# Varying a minibinder against a Haloprofundus DUF2171 protein

The target is a DUF2171 domain-containing protein from Haloprofundus, or one domain of it: MASQLSEDDVDKPVYDDDGNEVGTVDEVTDEGFYLRFGEGVQVTWSGADEERYPIGSGSVADVTADRVTLEGDFEG

The starting design is an 89-residue helical minibinder: SSERVRRIVMRLRVFLLFQAERKLRELAREFRAVLVRAGYDVPPPESDSPRELIRYLENILDIVERMPDAEAERVLERIRRILRRVKAQ

Modelled complex:
């Protein structure tokens, strides 16, 4: 079950499953949230021409008071 | 494609965005081999740049998403084995 985000999570740091900070929560949506890429994150993907990327709730592993952690489990 | 296949592919797209160039090269090679084995004509990437490797891997995931579900599940199982090995390095 994916963790639930709310408007209170805006600006919360987002980490990948290896513990690297990759950005912050920019906007929460019904389907998940928009990730704002961090200043030190080199974005190499061709499909993301903007500072933000939509992250579906299925990609969220955990939400704590301090951070959002992205899912690294690909079992479904 | 099924909701399950779409969810796994969504997670993979996000995972790929943050991988080091060395890992992207390995994943591109390994994912290509899986699709070629499954009968898809997937040429090698045009360069080893991270931007090209991510575009390339996203194209492979697009192909997986368009597969019939039973085939997609078999392909994703092979992909998961690759990911477990790469993540353990």
């Amino acid at each position: 079950m994916a963790s639930q985000l709310s408007e209170d999570d805006v600006d919360k740091p987002v980490y990948d499953d290896d513990g690297n900070e990759v950005g912050t929560v920019d906007e929460v949506t019904d389907e998940g949230f928009y990730l704002r890429f961090g200043e030190g994150v080199q974005v190499t993907w061709s499909g993301a021409d903007e500072e933000r990327y939509p992250i579906g709730s299925g990609s969220v592993a955990d939400v704590t008071a301090d951070r959002v952690t992205l899912e690294g489990d690909f079992e479904g | 494609s099924s909701e399950r296949v779409r969810r796994i592919v969504m997670r993979l797209r996000v995972f790929l965005l943050f991988q080091a160039e060395r890992k992207l090269r390995e994943l591109a090679r390994e994912f290509r081999a899986v699709l070629v084995r499954a009968g898809y004509d997937v040429p090698p990437p045009e360069s080893d740049s991270p931007r090209e490797l991510i575009r390339y891997l996203e194209n492979i995931l697009d192909i997986v998403e368009r597969m019939p579900d039973a085939e997609a599940e078999r392909v994703l199982e092979r992909i998961r084995r690759i990911l477990r090995r790469v993540k353990a390095q």

The site combines strand residues such as Phe37, Tyr53 and Ile55 with two loop regions of the target, one carrying Trp45 and the other Phe74, which sits between acidic Asp73 and Glu75. The binder meets it with helices 1, 3 and 4.

All structures and outcomes here come from a prediction model, and real binding may differ. Each mutant is compared with the working design, the best so far, and only improvements are carried forward.

1. In binder helix 3, Ile54 rests against target Thr44 and Trp45. Does p.Ile54Phe make a better or a worse binder? Neither; predicted binding stays comparable. The ring keeps target Trp45 and trades Thr44 for Ser46. Binder Pro50 gains contact with that tryptophan as Leu17 loses it, so the changes may cancel.

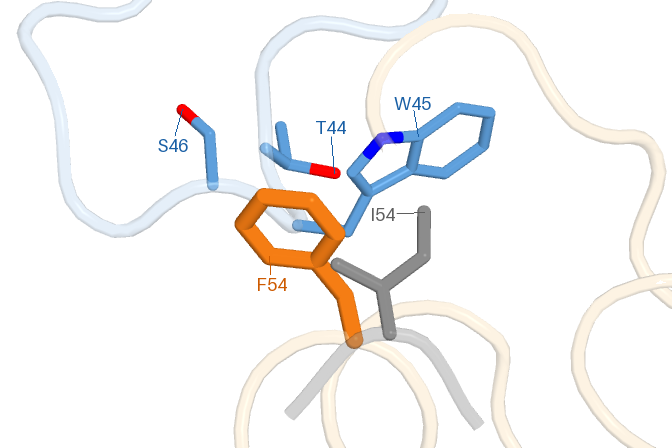
Binder p.Ile54Phe, with the old side chain gray, the new one orange, and target Thr44, Trp45 and Ser46 blue. Throughout, dashed lines are the polar contacts of just the one model drawn; the discussion ignores those that don't recur across predictions.

2. Lys87, in binder helix 4, forms a salt bridge with target Asp17 and a hydrogen bond to the Gly72 backbone. Does p.Lys87Ala bring stronger binding? No, predicted binding weakens sharply. The mutant cannot be placed reliably on the target, suggesting that these polar links help anchor it.

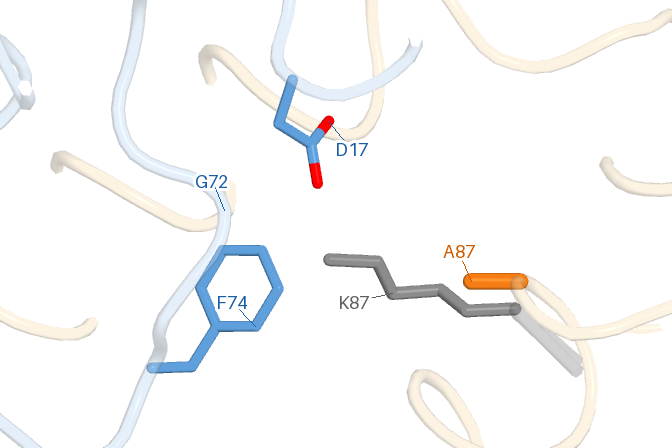
Binder p.Lys87Ala, laid onto the earlier design's pose, with target Asp17, Gly72 and Phe74.

3. Binder Pro50, in helix 3, touches target Thr44. Does p.Pro50Val weaken or strengthen the association? It is predicted to do neither. Valine leans on target Trp45 instead, apparently an even exchange of small packing contacts.

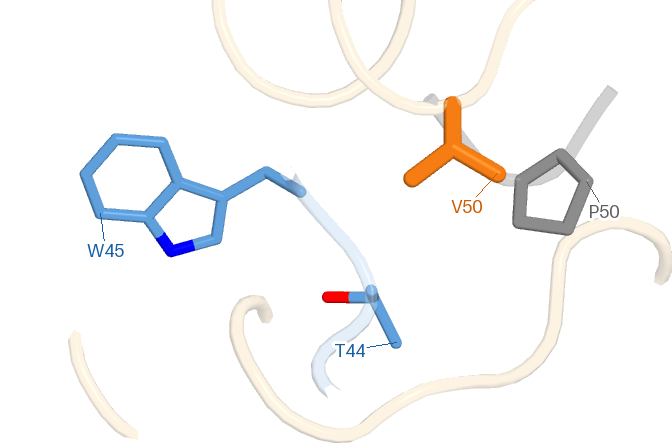
Binder p.Pro50Val beside target Thr44 and Trp45.

4. Leu17, in binder helix 1, lies against target Trp45 and Tyr53. Does p.Leu17Trp enhance binding? No, it greatly reduces predicted binding. No dependable arrangement of the complex emerges, perhaps because tryptophan's double ring is too large for the space leucine fills.

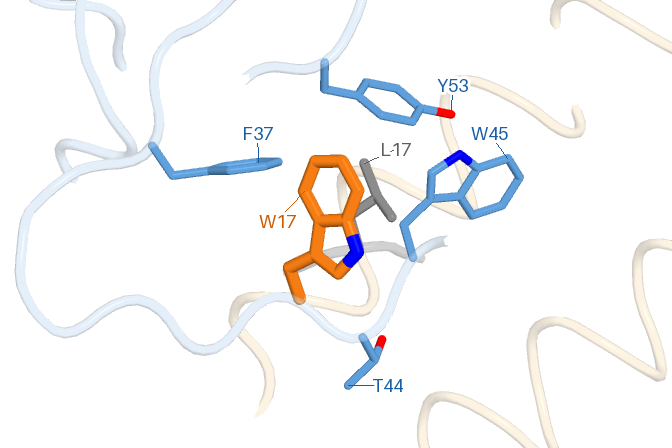
Binder p.Leu17Trp with target Phe37, Thr44, Trp45 and Tyr53.

5. Consider p.Leu83Ala, at a residue of binder helix 4 that touches target Phe74. Does it raise, lower or preserve binding? It raises predicted binding greatly and joins the working design. Alanine still touches Phe74, binder Arg11 gains a salt bridge to target Asp73, and binder Arg7 and Arg11 reach target Gly76, although binder Ile8 and Met10 lose some packing. The smaller side chain may let the target's tail settle more favorably between helices 1 and 4.

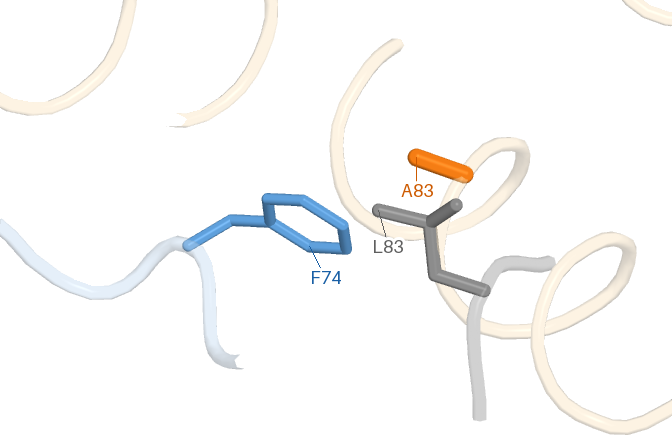
Binder p.Leu83Ala beside target Phe74.

6. With Ala83 in place, binder Ile54 touches only target Trp45. Is p.Ile54Phe going to bind worse in this setting? No, it is predicted to bind better, and the mutation is kept. Phenylalanine spans target Trp45 and Tyr53, plausibly forming an aromatic cluster. It did not reach Tyr53 in the first mutant, which may explain why the same mutation fares differently here.

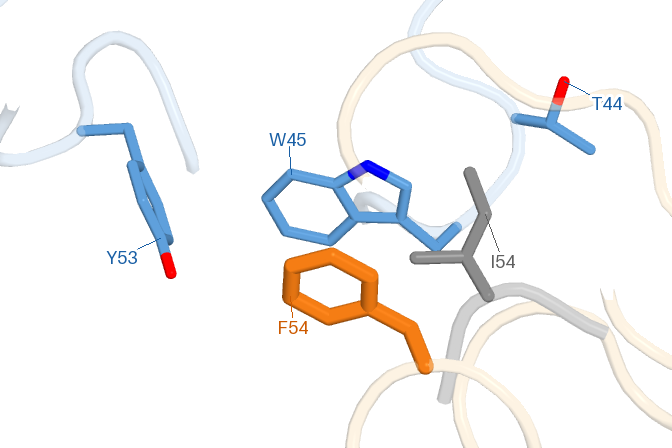
Binder p.Ile54Phe with target Thr44, Trp45 and Tyr53.

7. Binder Leu17 now has a backbone hydrogen bond to target Trp45, besides packing against Trp45 and Tyr53. Does p.Leu17Tyr give a better or a worse binder? A far worse one, by prediction. Tyrosine adds contacts with target Phe37 and Ala48 and a hydrogen bond to Tyr53, but the binder shifts position. Making room for the ring probably spoils the wider fit.

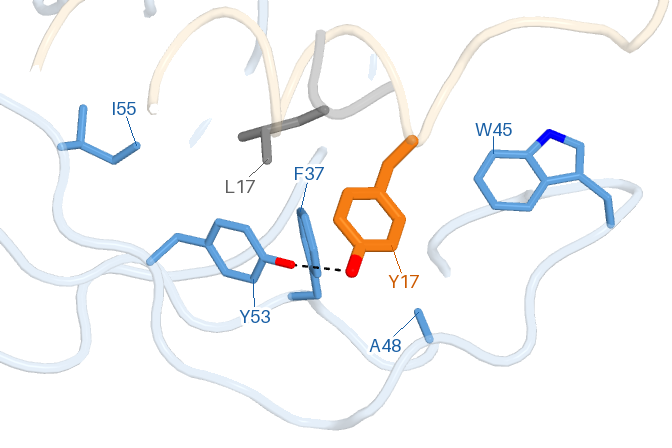
Binder p.Leu17Tyr among target Phe37, Trp45, Ala48 and Tyr53.

8. Arg11, in binder helix 1, pairs with target Asp73, hydrogen-bonds to the Gly58 backbone and touches Glu71, Phe74 and Gly76. Does p.Arg11Met bind more strongly than the working design? No, computed binding is much weaker. Methionine keeps the packing but neither polar link, so a greasy chain alone seems insufficient beside this acidic loop.

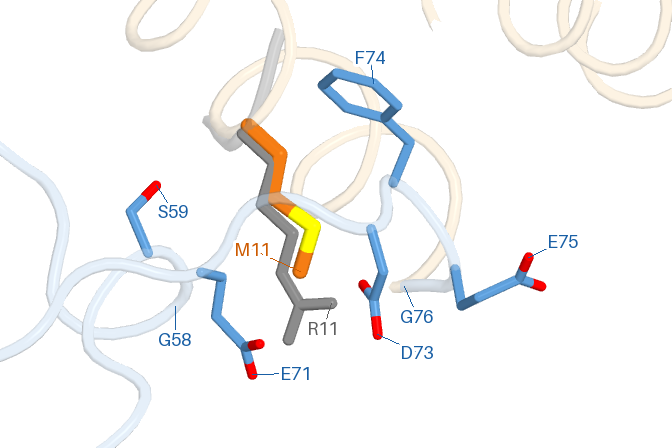
Binder p.Arg11Met with target Gly58, Glu71, Asp73 and Phe74.

9. Does p.Leu17Pro, replacing the binder leucine that sits against target Trp45 and Tyr53, weaken or strengthen the association? It weakens the modelled association severely. Proline retains those partners and adds target Phe37, so the local contacts do not explain the loss. Lacking an amide hydrogen, proline may strain helix 1.

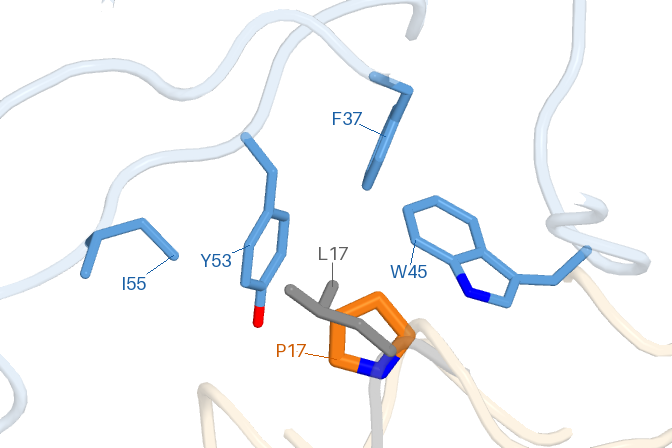
Binder p.Leu17Pro with target Phe37, Trp45, Tyr53 and Ile55.

10. Arg84, in binder helix 4, touches target Phe74 and forms a salt bridge with Glu75. Does p.Arg84Leu enhance binding? No, it reduces predicted binding. Leucine still meets Phe74 but cannot pair with the acid, a likely cause. The salt bridge from binder Arg51 to target Glu50 also disappears.

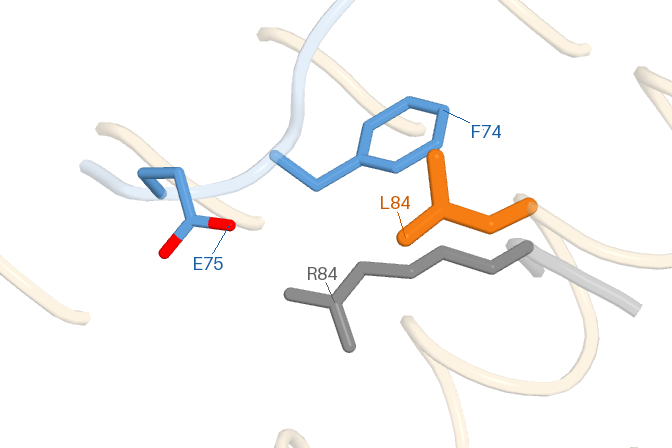
Binder p.Arg84Leu beside target Phe74 and Glu75.

11. Consider p.Phe54Val, at the binder ring spanning target Trp45 and Tyr53. Does binding rise, fall or hold? It is predicted to fall. Valine only grazes Trp45 and misses Tyr53, consistent with this position needing enough reach to cover both.

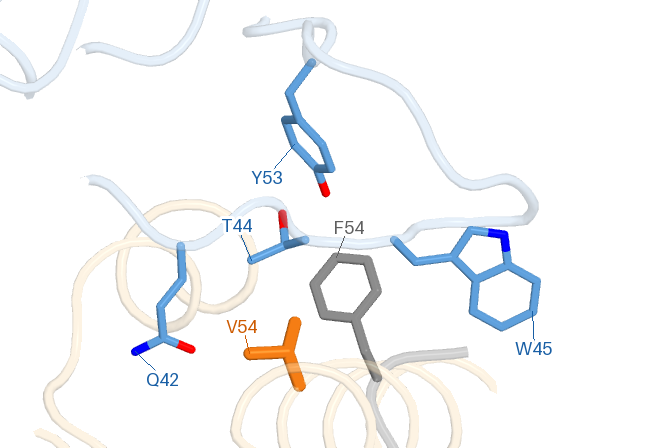
Binder p.Phe54Val with target Gln42, Thr44, Trp45 and Tyr53.

12. Glu58, in binder helix 3, hydrogen-bonds to target Tyr53. Is p.Glu58His going to bind worse? No, it is expected to bind about equally. Histidine just brushes the tyrosine, suggesting that the hydrogen bond contributes little.

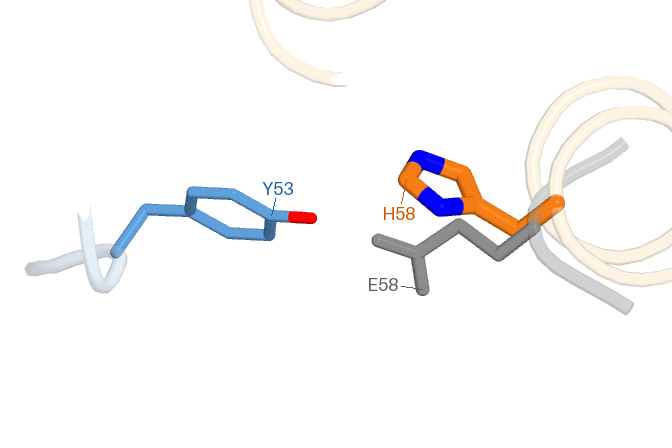
Binder p.Glu58His beside target Tyr53.

13. Arg80, in binder helix 4, lies against target Phe74, hydrogen-bonds to its backbone and pairs with Glu75. Is the binder better or worse with p.Arg80Met? Worse, in the prediction. Methionine touches both residues but makes neither polar link, and binder Arg11 loses its salt bridge to target Asp73. Packing seems a poor substitute for charge here.

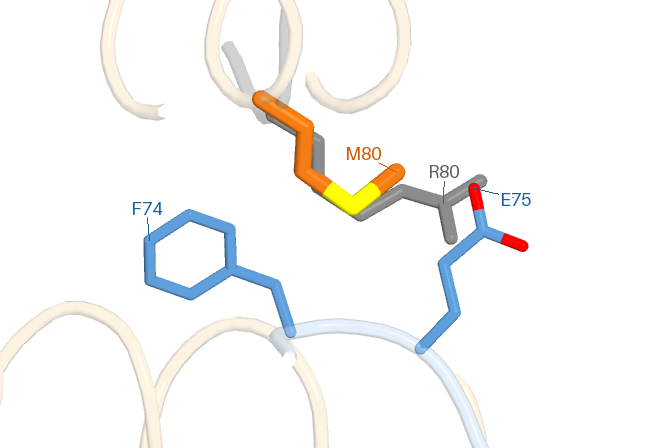
Binder p.Arg80Met with target Phe74 and Glu75.

14. Binder Lys87 still holds target Asp17 and the Gly72 backbone. Does p.Lys87Gly produce stronger binding? No, predicted binding drops steeply. Glycine makes no lasting contact with the target. It may also loosen the helix, but helix-friendly alanine fared badly too, which points to the missing lysine.

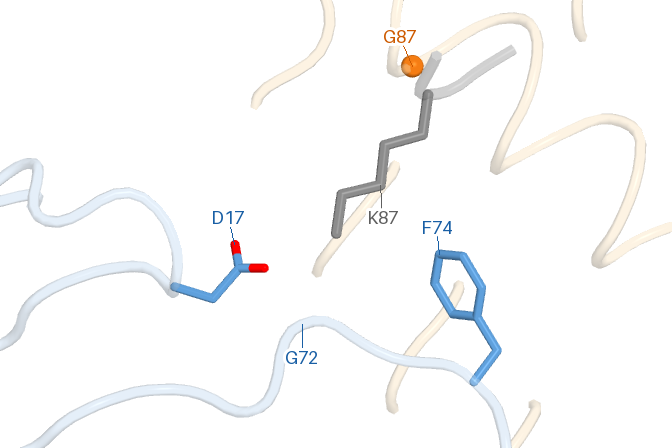
Binder p.Lys87Gly with target Asp17, Gly72 and Phe74.

15. Arg7, in binder helix 1, touches target Gly58 and Gly76. Does p.Arg7Trp weaken or strengthen the association? It weakens it in the model. Tryptophan keeps only Gly58, while binder Arg11 loses its salt bridge and Arg80 its hydrogen bond to the target backbone. The bulky ring may unsettle the target's tail.

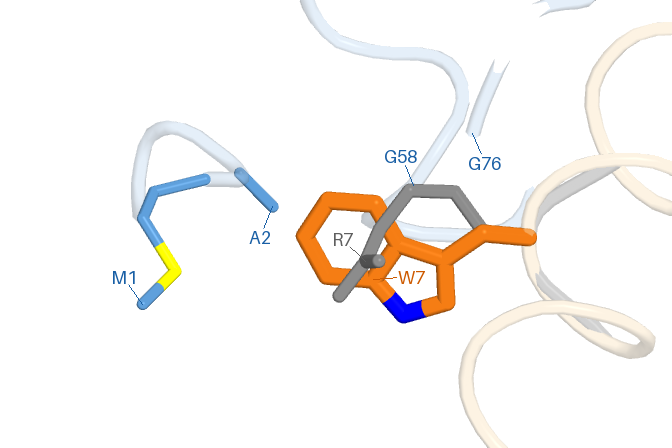
Binder p.Arg7Trp with target Met1, Ala2, Gly58 and Gly76.

16. Ile8, in binder helix 1, rests on target Glu75 and Gly76. Does p.Ile8Ser enhance binding? No, predicted binding is essentially unaltered. Serine hydrogen-bonds to the target Phe74 backbone as binder Arg80 lets go of it, and binder Arg84 replaces Arg11 in pairing with target Asp73. These exchanges may balance out.

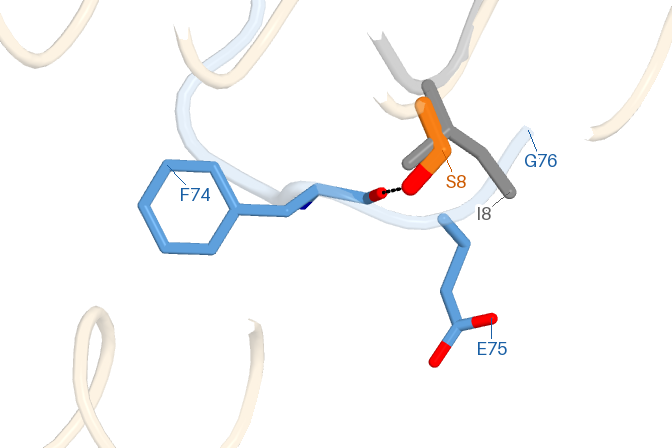
Binder p.Ile8Ser beside target Phe74, Glu75 and Gly76.

17. Consider p.Arg11His, at the binder arginine linking target Gly58 and Asp73. Does it raise, lower or preserve binding? It lowers computed binding. Histidine, usually uncharged, loses the salt bridge but hydrogen-bonds to the backbones of target Gly58 and Phe74, perhaps explaining why it costs less than methionine.

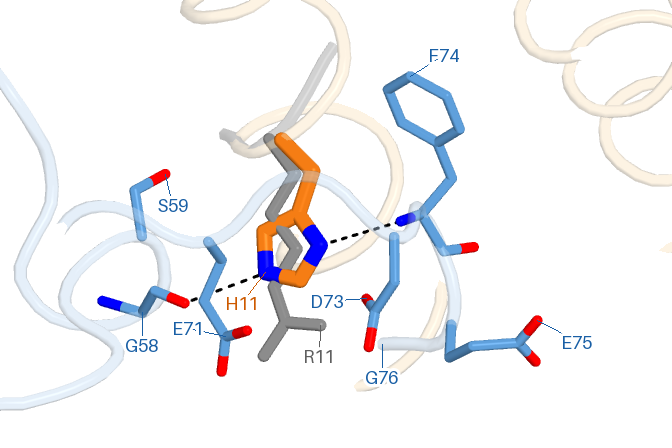
Binder p.Arg11His with target Gly58, Glu71, Asp73 and Phe74.

18. Phe15, in binder helix 1, meets target Phe74. Is p.Phe15Ile going to bind worse? Yes, predicted binding is far worse. Isoleucine still touches Phe74, though binder Arg11 and Arg51 lose their salt bridges. The contacts only partly explain so large a drop; the binder's ring may help position the target's.

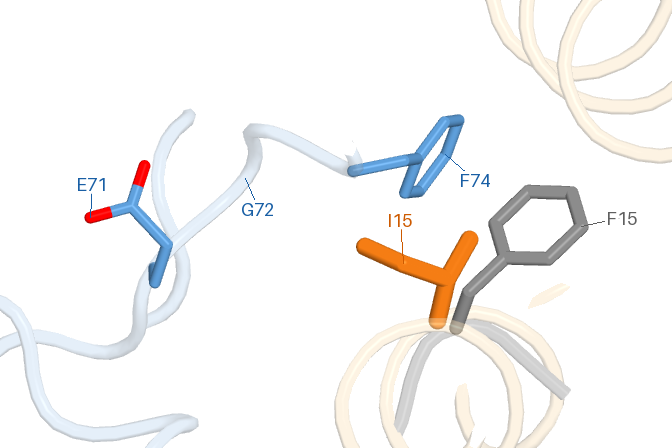
Binder p.Phe15Ile with target Glu71, Gly72 and Phe74.

19. Binder Arg11 reaches both target Asp73 and the Gly58 backbone. Does p.Arg11Lys make a better or a worse binder? Neither; it is predicted to stay comparable. Lysine keeps the salt bridge and hydrogen-bonds to the target Glu75 backbone instead. Alongside methionine and histidine, this suggests that positive charge is what matters most here.

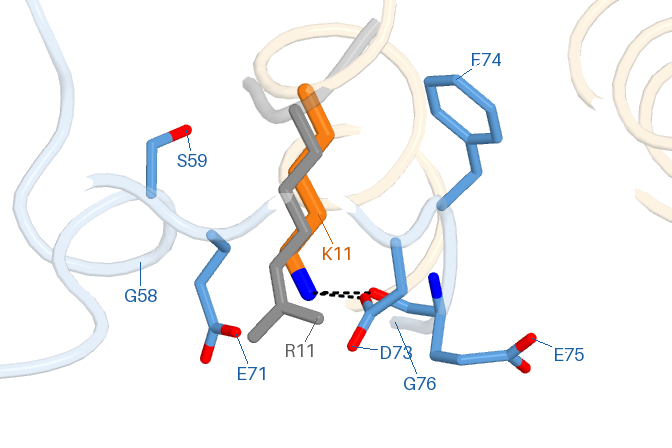
Binder p.Arg11Lys with target Gly58, Asp73, Phe74 and Glu75.

The best design of the series carries p.Leu83Ala and p.Ile54Phe. Its interface is modelled with confidence, and it is predicted to bind far better than the start.

Its sequence is: SSERVRRIVMRLRVFLLFQAERKLRELAREFRAVLVRAGYDVPPPESDSPRELFRYLENILDIVERMPDAEAERVLERIRRIARRVKAQ

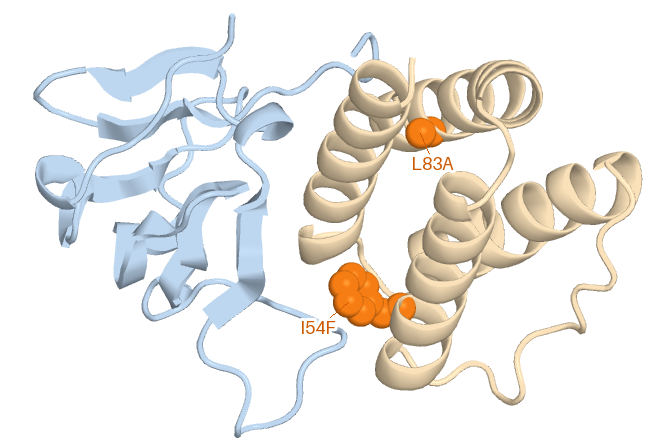
The final complex, with the target pale blue, the binder pale orange, and binder Phe54 and Ala83 as orange spheres.

The predictions favor a binder that surrounds target Phe74 with well-fitted packing and meets the nearby acids with positive charge. On the binder, that means phenylalanine at 15 and a small alanine at 83, with lysine at 87 for target Asp17, arginine or lysine at 11 for target Asp73, and arginines at 80 and 84 for target Glu75. Against target Trp45 and Tyr53, they favor leucine at binder position 17 and, once Ala83 is present, phenylalanine at 54.

Binder positions 8, 50 and 58 each tolerate the one replacement tried. The predictions argue against removing the positive charges, putting a large aromatic or proline at 17, or placing tryptophan at 7, isoleucine at 15 or valine at 54.